# Mutating a Nanobody Against Rpn11

The target was the proteasome-associated protease Rpn11 from Geoglobus acetivorans.

Target sequence: MQLSEDMVVKFKISKKVWDFLRSVVQSDFERCGLLFGRGDVVLQAIEIENIRKSPVEFELSPLESLKAFEEAEEKNLEVVGVWHTHLQNATPSAKDIQGMKNFPGLWIISSRKEIRGYVLEREVLEVELEII

Starting nanobody, numbered sequentially along the chain: QVKLEESGGGLVQAGGSLRLSCAASERLSSNYGMAWFRQAPGAEREFVAVIMLFLGIPYYADSVKGRFTISRDNAKVTVYLQMNNLKREDTAVYFCAVGRYRSKGYRPEDVLYWGQGTQVTVSS

A model of the two together, with the target as the first chain:
Amino acid sequence: MQLSEDMVVKFKISKKVWDFLRSVVQSDFERCGLLFGRGDVVLQAIEIENIRKSPVEFELSPLESLKAFEEAEEKNLEVVGVWHTHLQNATPSAKDIQGMKNFPGLWIISSRKEIRGYVLEREVLEVELEII
Amino acid sequence: QVKLEESGGGLVQAGGSLRLSCAASERLSSNYGMAWFRQAPGAEREFVAVIMLFLGIPYYADSVKGRFTISRDNAKVTVYLQMNNLKREDTAVYFCAVGRYRSKGYRPEDVLYWGQGTQVTVSS
């Protein structure tokens, strides 16, 4: 167990992306999408269809995801991570943690109260999000 | 430096199957693809298949569509190429390759790291 914050994982997020994530409100199903940018800087968020159509889990549409990746490539942006919504809090569920094993990178969870980010190392670590 | 180790090549009769594996020596960026190229004697290396590491989305050369399947295991940093219904024209040295994923396929000059190659020989 780490007692130190010597290795604080930090991502920068543009104001535009932050505002978008704050505006996304889950109703019937979890909403989700991709995060694009460069390195540890998030510059674009794109909503992708949740093909699970579920209030408690998500699966990104493969076709929409590919189109988003192709558009990002044209802008010289790279995938940084994924985002999705929760109704109440921004704590990753067991299903989210299992998904992080398949989709490495930054995971942002947006809820009505908060937006929080995570990465999976040997265990889930909350990251610091700095708005720029 | 990333090292790529191929395995699974060999001699097989036409119509048969082989499965190639390629393991990377260290974790790779999610923005990379892992790919297979092949080179027949006297020919240039040609693209065979690539899989996007982040989303697991594959692309195939037209000549292998429906016969070859690429897959990945991110935990083992390994890509596989299942080759079915092999033909004599599939005879080549198969190279594992890693580079930044490109939606329209790779050229050899777009590759960042090459494996040593594994021989696949399809007999009549």
């Amino acid at each position: 167990m780490q007692l130190s914050e010597d290795m604080v994982v930090k991502f920068k997020i543009s104001k535009k992306v932050w505002d978008f994530l704050r505006s996304v409100v889950q109703s019937d199903f979890e909403r989700c999408g991709l995060l694009f940018g460069r390195g540890d800087v998030v510059l674009q968020a794109i909503e992708i269809e949740n093909i699970r159509k579920s209030p408690v889990e998500f699966e990104l549409s493969p076709l929409e995801s590919l189109k988003a990746f192709e558009e990002a490539e044209e802008k010289n942006l790279e995938v940084v991570g994924v985002w999705h919504t929760h109704l109440q809090n921004a704590t990753p569920s067991a299903k989210d943690i299992q998904g992080m094993k398949n989709f490495p990178g930054l995971w942002i969870i947006s809820s009505r109260k908060e937006i929080r980010g995570y990465v999976l190392e040997r265990e889930v670590l909350e990251v610091e999000l700095e708005i720029i | 430096q990333v090292k790529l180790e191929e395995s699974g090549g060999g001699l097989v009769q036409a119509g048969g199957s082989l499965r190639l594996s390629c393991a990377a020596s260290e974790r790779l960026s999610s923005n990379y693809g892992m790919a297979w190229f092949r080179q027949a004697p006297g020919a240039e290396r040609e693209f065979v298949a690539v899989i996007m590491l982040f989303l697991g989305i594959p692309y195939y050369a037209d000549s292998v569509k429906g016969r070859f399947t690429i897959s990945r295991d991110n935990a083992k940093v390994t890509v596989y190429l299942q080759m079915n219904n092999l033909k004599r024209e599939d005879t080549a040295v198969y190279f594992c390759a890693v580079g930044r994923y490109r939606s329209k396929g790779y050229r050899p000059e777009d590759v960042l790291y090459w494996g040593q190659g594994t021989q696949v020989t399809v007999s009549s």

Nothing was measured in a laboratory; structures and outcomes alike were computed predictions.

## Trial 1: F54W

The F54W variant's predicted engagement with the target faded relative to the starting design, which stayed the reference, or best design so far. In the binder's CDR2 loop, Phe54 had rested against target Val79, Gly81, Val82 and Phe103. With tryptophan, the binder could not be placed reliably, perhaps because the larger ring fitted this hydrophobic patch poorly.

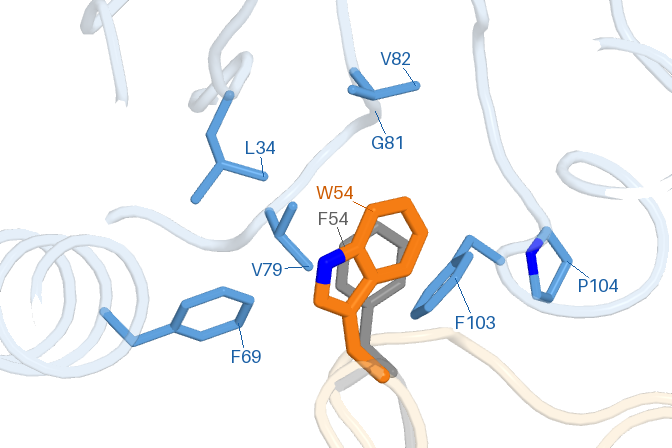
F54W near target Val79, Gly81, Val82 and Phe103, with the old side chain gray, the new one orange and target residues blue. Only one of the repeated predictions is pictured each time, with dashes for its possible hydrogen bonds; only those that persist from model to model count as bonds in the text.

## Trial 2: L55N

Given L55N, the variant was expected to fall far short of the reference in binding. Binder Leu55, also in CDR2, had packed against target Ser65 and Phe103, and the mutant had no dependable binding geometry. Asparagine is close to leucine in size but polar, and burying its amide without hydrogen-bond partners was plausibly costly.

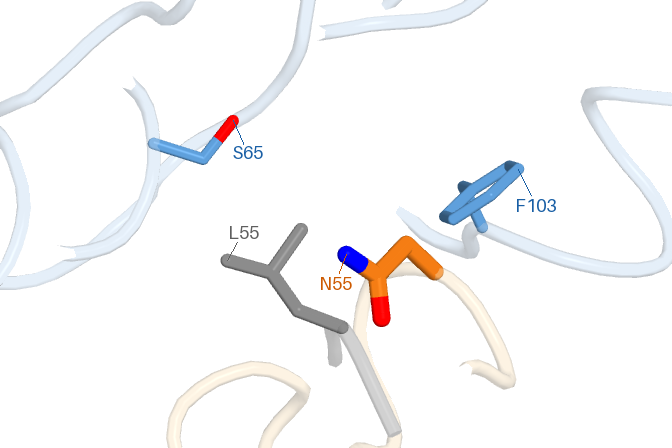
L55N beside target Ser65 and Phe103.

## Trial 3: S29T+S30M+L53W

The S29T+S30M+L53W variant was predicted to be a stronger binder and became the reference. In CDR1, binder Ser30 had only grazed target Pro104. Met30 reached target Val79, Gly81, Val82 and Phe103, while its backbone hydrogen-bonded to that of Pro104. Binder positions 29 and 53 had lacked steady contacts; now Thr29 packed against target Pro104 and Trp53 brushed target Phe103.

The binder also shifted. Its Arg27 engaged target Lys101 and Pro104, its Phe54 exchanged target Val79 and Gly81 for Leu34, and its Asn31 lost a hydrogen bond to the target Val79 backbone. A flexible, nonpolar methionine seemed suited to the hydrophobic patch, but the gain belonged to the three mutations together.

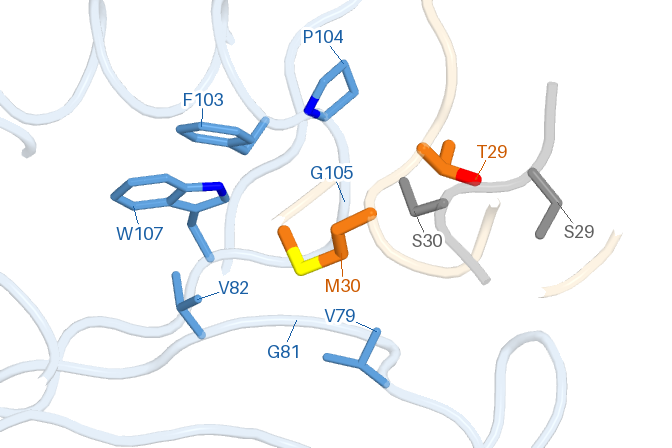
S30M and S29T with target Val79, Val82, Phe103 and Pro104.

## Trial 4: R27E

With R27E, predicted engagement faded sharply. Binder Arg27 had lain against target Lys101 and Pro104 and hydrogen-bonded to the Lys101 backbone, whereas Glu27 made no lasting contact. Glutamate is shorter and, when charged, cannot donate a side-chain hydrogen bond, which may explain the loss. Elsewhere, target Phe69 lost contact with binder Phe54 and gained it with binder Tyr101.

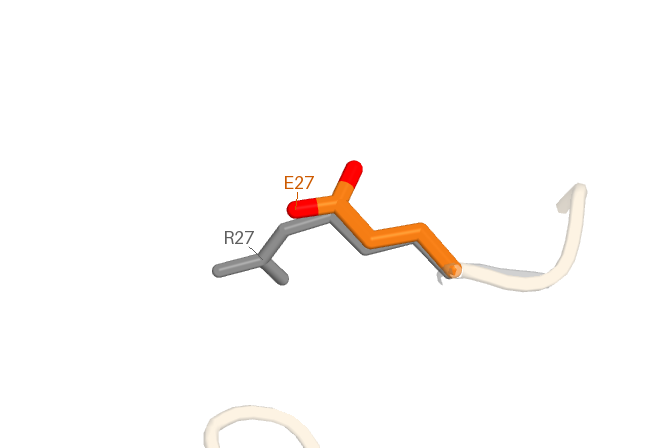
R27E, with the old binder laid onto the new pose and no target residue close enough to draw.

## Trial 5: F54L+I57M+R102S

Given F54L+I57M+R102S, binding was expected to fall short of the reference. Binder Phe54 had touched target Leu34, Leu60, Phe69, Val82 and Phe103; the smaller leucine kept only Val82 and Phe103. Binder Ile57 had packed against target Leu66, while methionine merely skimmed it and Pro62. In CDR3, Ser102 replaced arginine's glancing contact with target Glu73 with a hydrogen bond. The lost hydrophobic packing probably outweighed that bond.

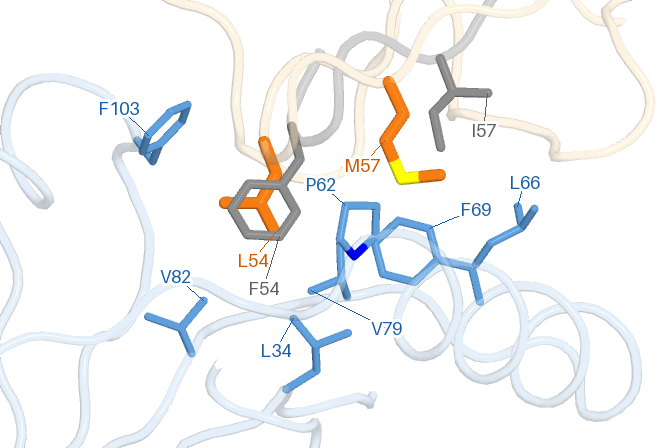
F54L and I57M with target Leu34, Leu66, Phe69, Val82 and Phe103.

## Trial 6: F54Y+L55W+R100S

The F54Y+L55W+R100S variant was modelled as a much weaker binder than the reference. Binder Phe54 had occupied the hydrophobic patch, Leu55 had met target Ser65 and Phe69, and binder Arg100 had formed a salt bridge with target Glu78. No reliable complex emerged. An added hydroxyl and a bulky indole may have crowded CDR2, although no mutation could be blamed individually.

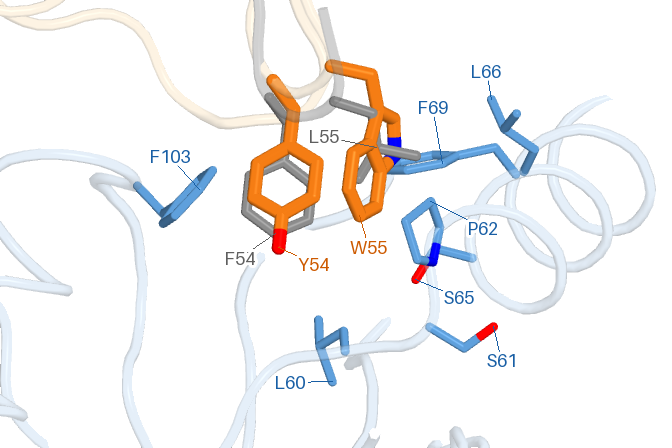
L55W and F54Y with target Leu60, Ser65, Leu66, Phe69 and Phe103.

## Trial 7: S103G

The S103G variant's computed engagement with the target weakened. Binder Ser103, in CDR3, had hydrogen-bonded to Glu73 on a target helix through both backbone and side chain. Glycine retained only the backbone bond. Losing the hydroxyl, and perhaps loosening the loop, apparently cost more than a new contact between binder Met30 and target Trp107 returned.

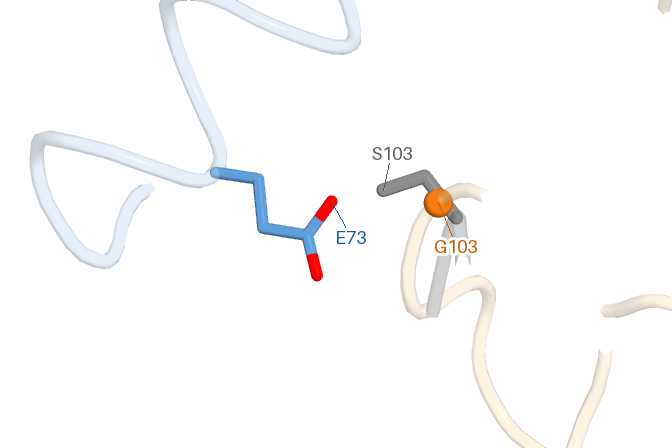
S103G beside target Glu73.

## Trial 8: M30S+N31G+S103R

Given M30S+N31G+S103R, the variant was expected to bind far less well than the reference. The mutations removed the binder's Met30 side chain from the hydrophobic patch, along with the Asn31 amide and Ser103 hydroxyl that had bonded to target Glu78 and Glu73, respectively. The binder's placement became uncertain, possibly because CDR1 and CDR3 lost attachment points together.

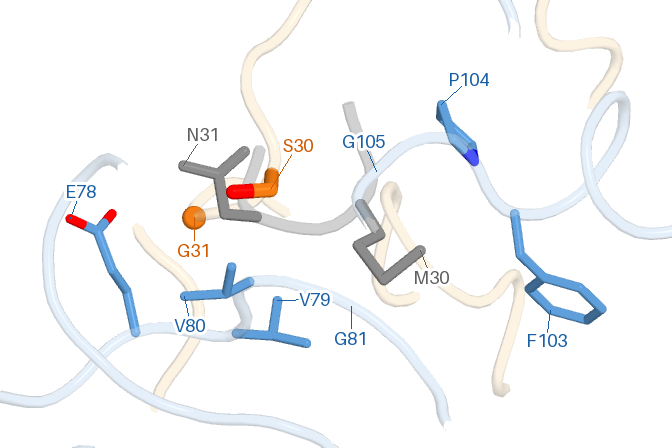
M30S and N31G with target Glu78, Val79, Phe103 and Pro104.

## Trial 9: S103Y

The S103Y variant was predicted to be a weaker binder than the reference. Tyrosine kept the backbone hydrogen bond to target Glu73 and added packing against target Leu66 and Glu70, while binder Met30 again reached target Trp107. As with glycine, however, the side-chain bond to Glu73 vanished. A small, well-placed donor therefore seemed more useful here than extra contact surface.

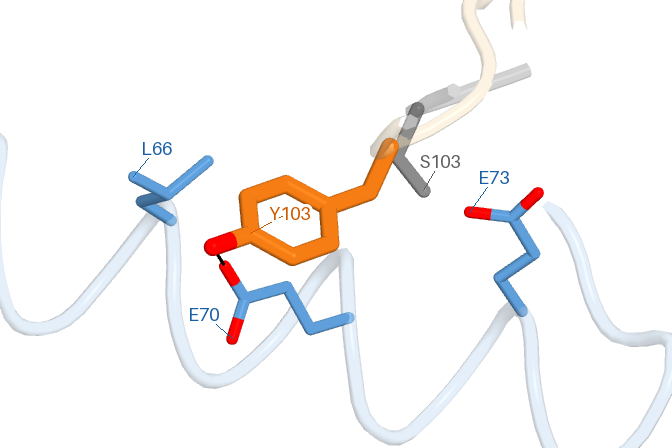
S103Y with target Leu66, Glu70 and Glu73.

## Trial 10: R27Y+I57N+R100K

With R27Y+I57N+R100K, modelled engagement declined. Binder Tyr27 only brushed target Lys101 and Pro104 and lacked arginine's hydrogen bond to the target backbone. Binder Asn57 still lay against target Leu66, and binder Lys100 preserved the salt bridge to target Glu78. The clearest loss was at position 27, although placing a polar amide against leucine could also have contributed.

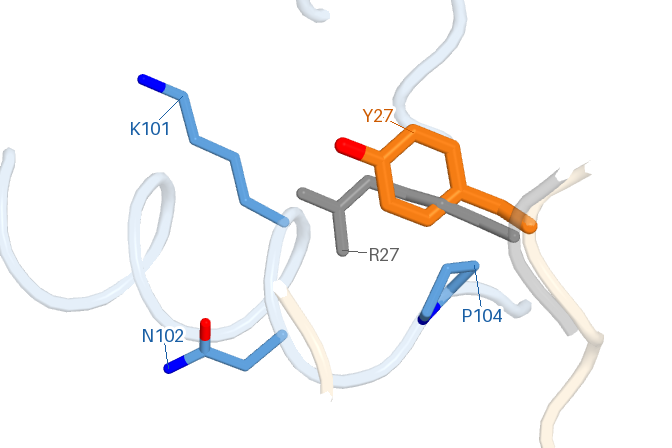
R27Y with target Lys101, Asn102 and Pro104.

## Trial 11: N31Y+W53Y+R100Y

Given N31Y+W53Y+R100Y, binding was expected to fall far below that of the reference. Binder Asn31 and Arg100 had both been polar partners of target Glu78, while binder Trp53 had lightly touched target Phe103. The variant found no convincing position on the target. Two large rings around Glu78 may have been hard to accommodate, but no dependable contacts were available to confirm this.

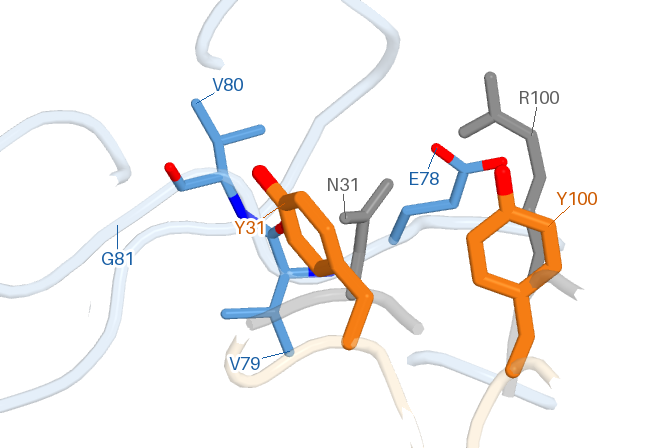
N31Y and R100Y with target Glu78, Val79, Val80 and Gly81.

## Trial 12: R100S

The R100S variant was predicted to bind about as well as the reference, which was retained. Binder Arg100's salt bridge to target Glu78 gave way to a faint serine contact, and binder Met30 picked up target Trp107. The bridge thus appeared dispensable, as can happen when pairing two charges only just repays the cost of taking them from water. This also pointed to the CDR2 mutations as the likelier trouble in trial 6.

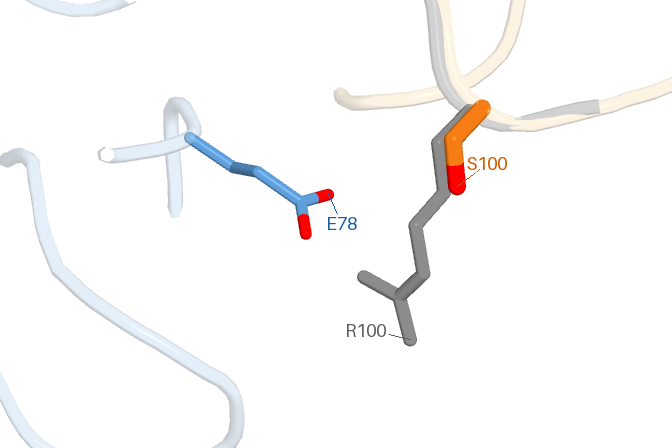
R100S beside target Glu78.

## Trial 13: T29S+M30P+M52R

The T29S+M30P+M52R variant's predicted engagement dropped steeply. Binder Thr29 had rested on target Pro104, binder Met30 on the hydrophobic patch, and binder Met52 on target Phe69. No trustworthy arrangement replaced these contacts. Proline restricts the backbone and lacks an amide hydrogen, while arginine brings charge to a nonpolar contact; either could have been disruptive.

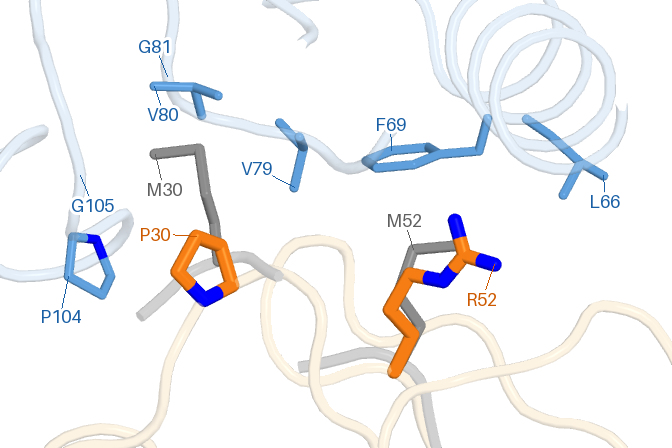
M30P and M52R with target Leu66, Phe69, Val79 and Pro104.

## Trial 14: M30L+W53Y+L55Y

Given M30L+W53Y+L55Y, the variant was expected to trail the reference in binding by a wide margin. Binder Met30 and, marginally, Trp53 had met the patch around target Phe103, and binder Leu55 had met target Ser65 and Phe69. The new complex was too uncertain to interpret. Branched leucine might have lacked methionine's reach, or Tyr55 might have been too bulky beside the target helix.

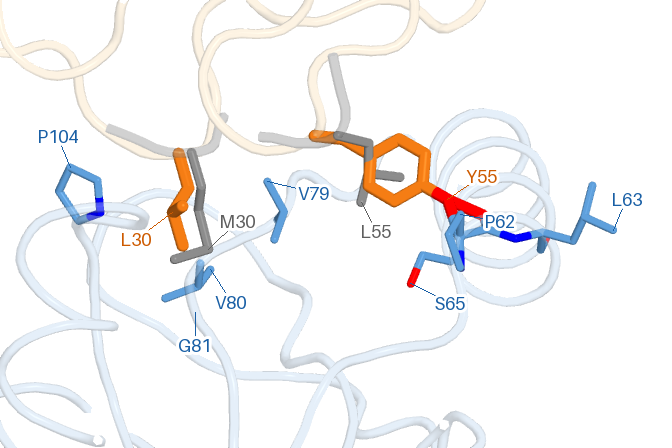
M30L and L55Y with target Pro62, Ser65, Val79 and Pro104.

## Trial 15: L55I+R100E+S103F

The L55I+R100E+S103F variant was computed to be a weaker binder than the reference. Binder Ile55 kept target Ser65 and Phe69 and added Leu66, and binder Met30 gained target Trp107. However, binder Glu100 put a negative charge near target Glu78, replacing the salt bridge. Binder Phe103 packed against target Glu70 but lost serine's hydrogen bonds to target Glu73. Repulsion and lost bonds plausibly outweighed the added packing.

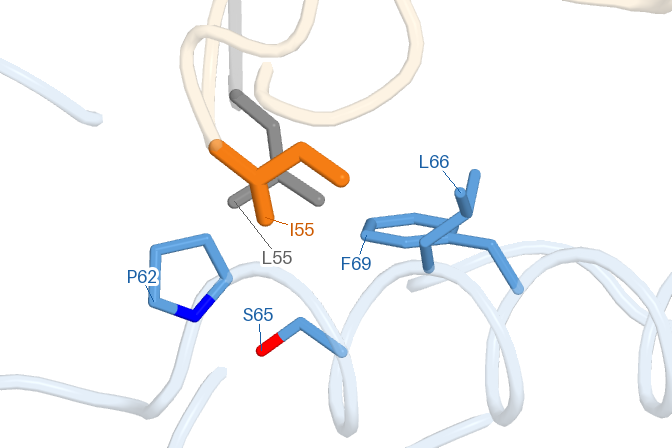
L55I with target Pro62, Ser65, Leu66 and Phe69.

## Trial 16: G33S

With G33S, predicted engagement intensified, and the variant became the reference. Neither glycine nor serine at this CDR1 position touched the target steadily, so direct contacts did not explain the gain. Elsewhere, binder Met30 gained target Trp107, and binder Met52 and Leu55 both gained target Leu66. Serine permits fewer backbone conformations than glycine and may have steadied the loops.

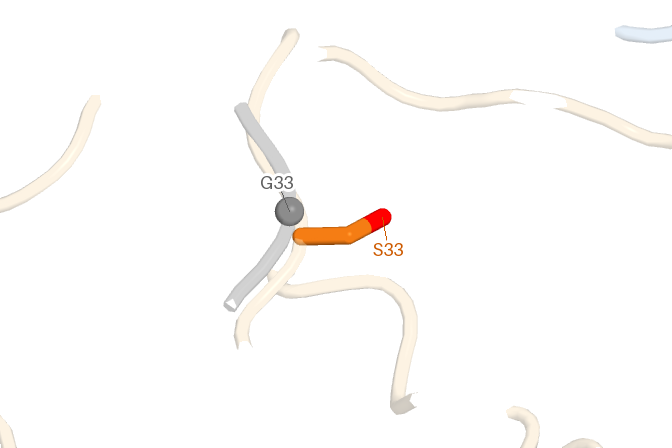
G33S, with no target residue close enough to draw.

## Trial 17: M52S+Y101W+L112D

Given M52S+Y101W+L112D, the variant was expected to surpass the reference in binding, and all three mutations were carried forward. Binder Ser52 gave up methionine's contacts with target Leu66 and Phe69. In CDR3, Tyr101 had packed against target Phe69, and tryptophan extended this along the helix to Glu70 and Glu73. Binder position 112 made no steady contact before or after.

In the binder's framework, Asn74 gained packing against target Asn102 and a hydrogen bond to its backbone. The backbone bond between binder Met30 and target Pro104 also returned. Shrinking residue 52 may have made room for the indole, but the mutations were not tested separately.

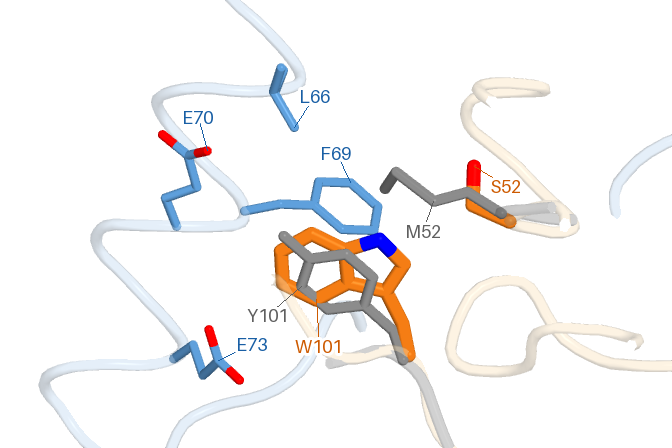
Y101W and M52S with target Leu66, Phe69, Glu70 and Glu73.

## Trial 18: M30W+N31Y+L55I

The M30W+N31Y+L55I variant was predicted to be a far weaker binder than the reference. Binder Met30 had nestled among target Val79, Gly81, Val82, Phe103, Pro104 and Trp107, with binder Asn31 bonded to target Glu78 and binder Leu55 against the helix. The variant could not be positioned with confidence. Because Ile55 had preserved its packing in trial 15, crowding by the two CDR1 aromatics was the likelier explanation.

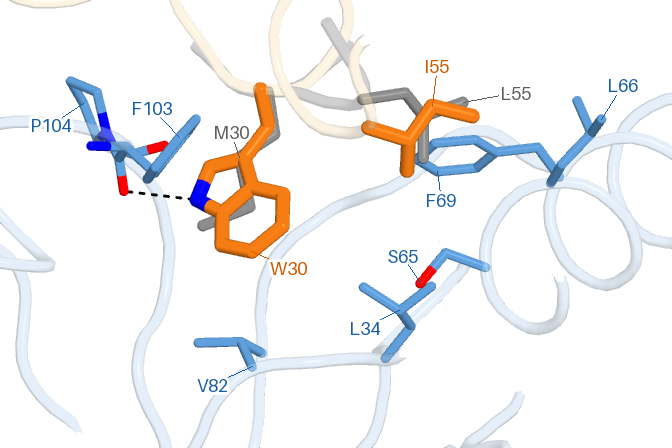
M30W and L55I with target Ser65, Leu66, Phe69, Val82, Phe103 and Pro104.

## The final design and the target's preferences

The best design came from trial 17 and carried S29T+S30M+G33S+M52S+L53W+Y101W+L112D. It was predicted to bind far better than the starting nanobody, with a confidently modelled interface.

Final sequence: QVKLEESGGGLVQAGGSLRLSCAASERLTMNYSMAWFRQAPGAEREFVAVISWFLGIPYYADSVKGRFTISRDNAKVTVYLQMNNLKREDTAVYFCAVGRWRSKGYRPEDVDYWGQGTQVTVSS

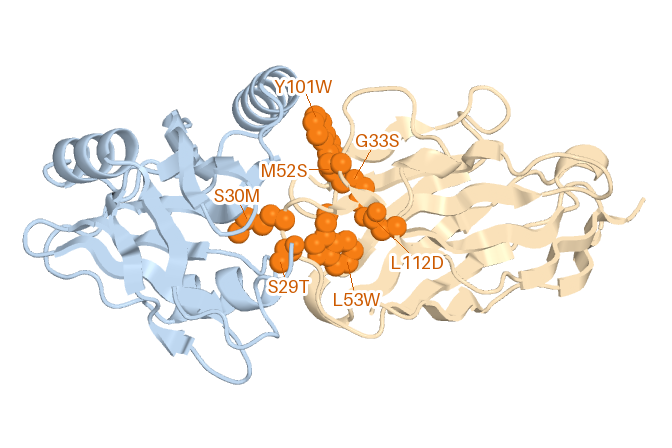
The final complex, with the target pale blue, the binder pale orange and side chains that differ from the start as orange spheres.

The predictions favored closely fitted nonpolar side chains at the center of the interface. Binder Met30 and Phe54 covered the patch around target Val82 and Phe103, while the binder's aliphatic Leu55 and Ile57 and aromatic Trp101 lined the target helix from Ser65 to Glu73. Serine was preferred to glycine at binder position 33, apparently for indirect reasons.

Around this center, they favored hydrogen-bond donors of suitable length: binder Ser103 for target Glu73, binder Asn31 for target Glu78, and binder Asn74 for the target Asn102 backbone. Binder Arg27 joined Thr29 against target Pro104 and, in the final model, bonded to the backbone of target Leu120 and Glu121. The salt bridge from binder Arg100 appeared optional.

The single binder mutations to avoid were glutamate at 27, tryptophan at 54, asparagine at 55, and glycine or tyrosine at 103. Every variant that replaced Met30 or Asn31, or put an aromatic ring at 55, also fared far worse in the predictions, although those changes were tested only in combinations.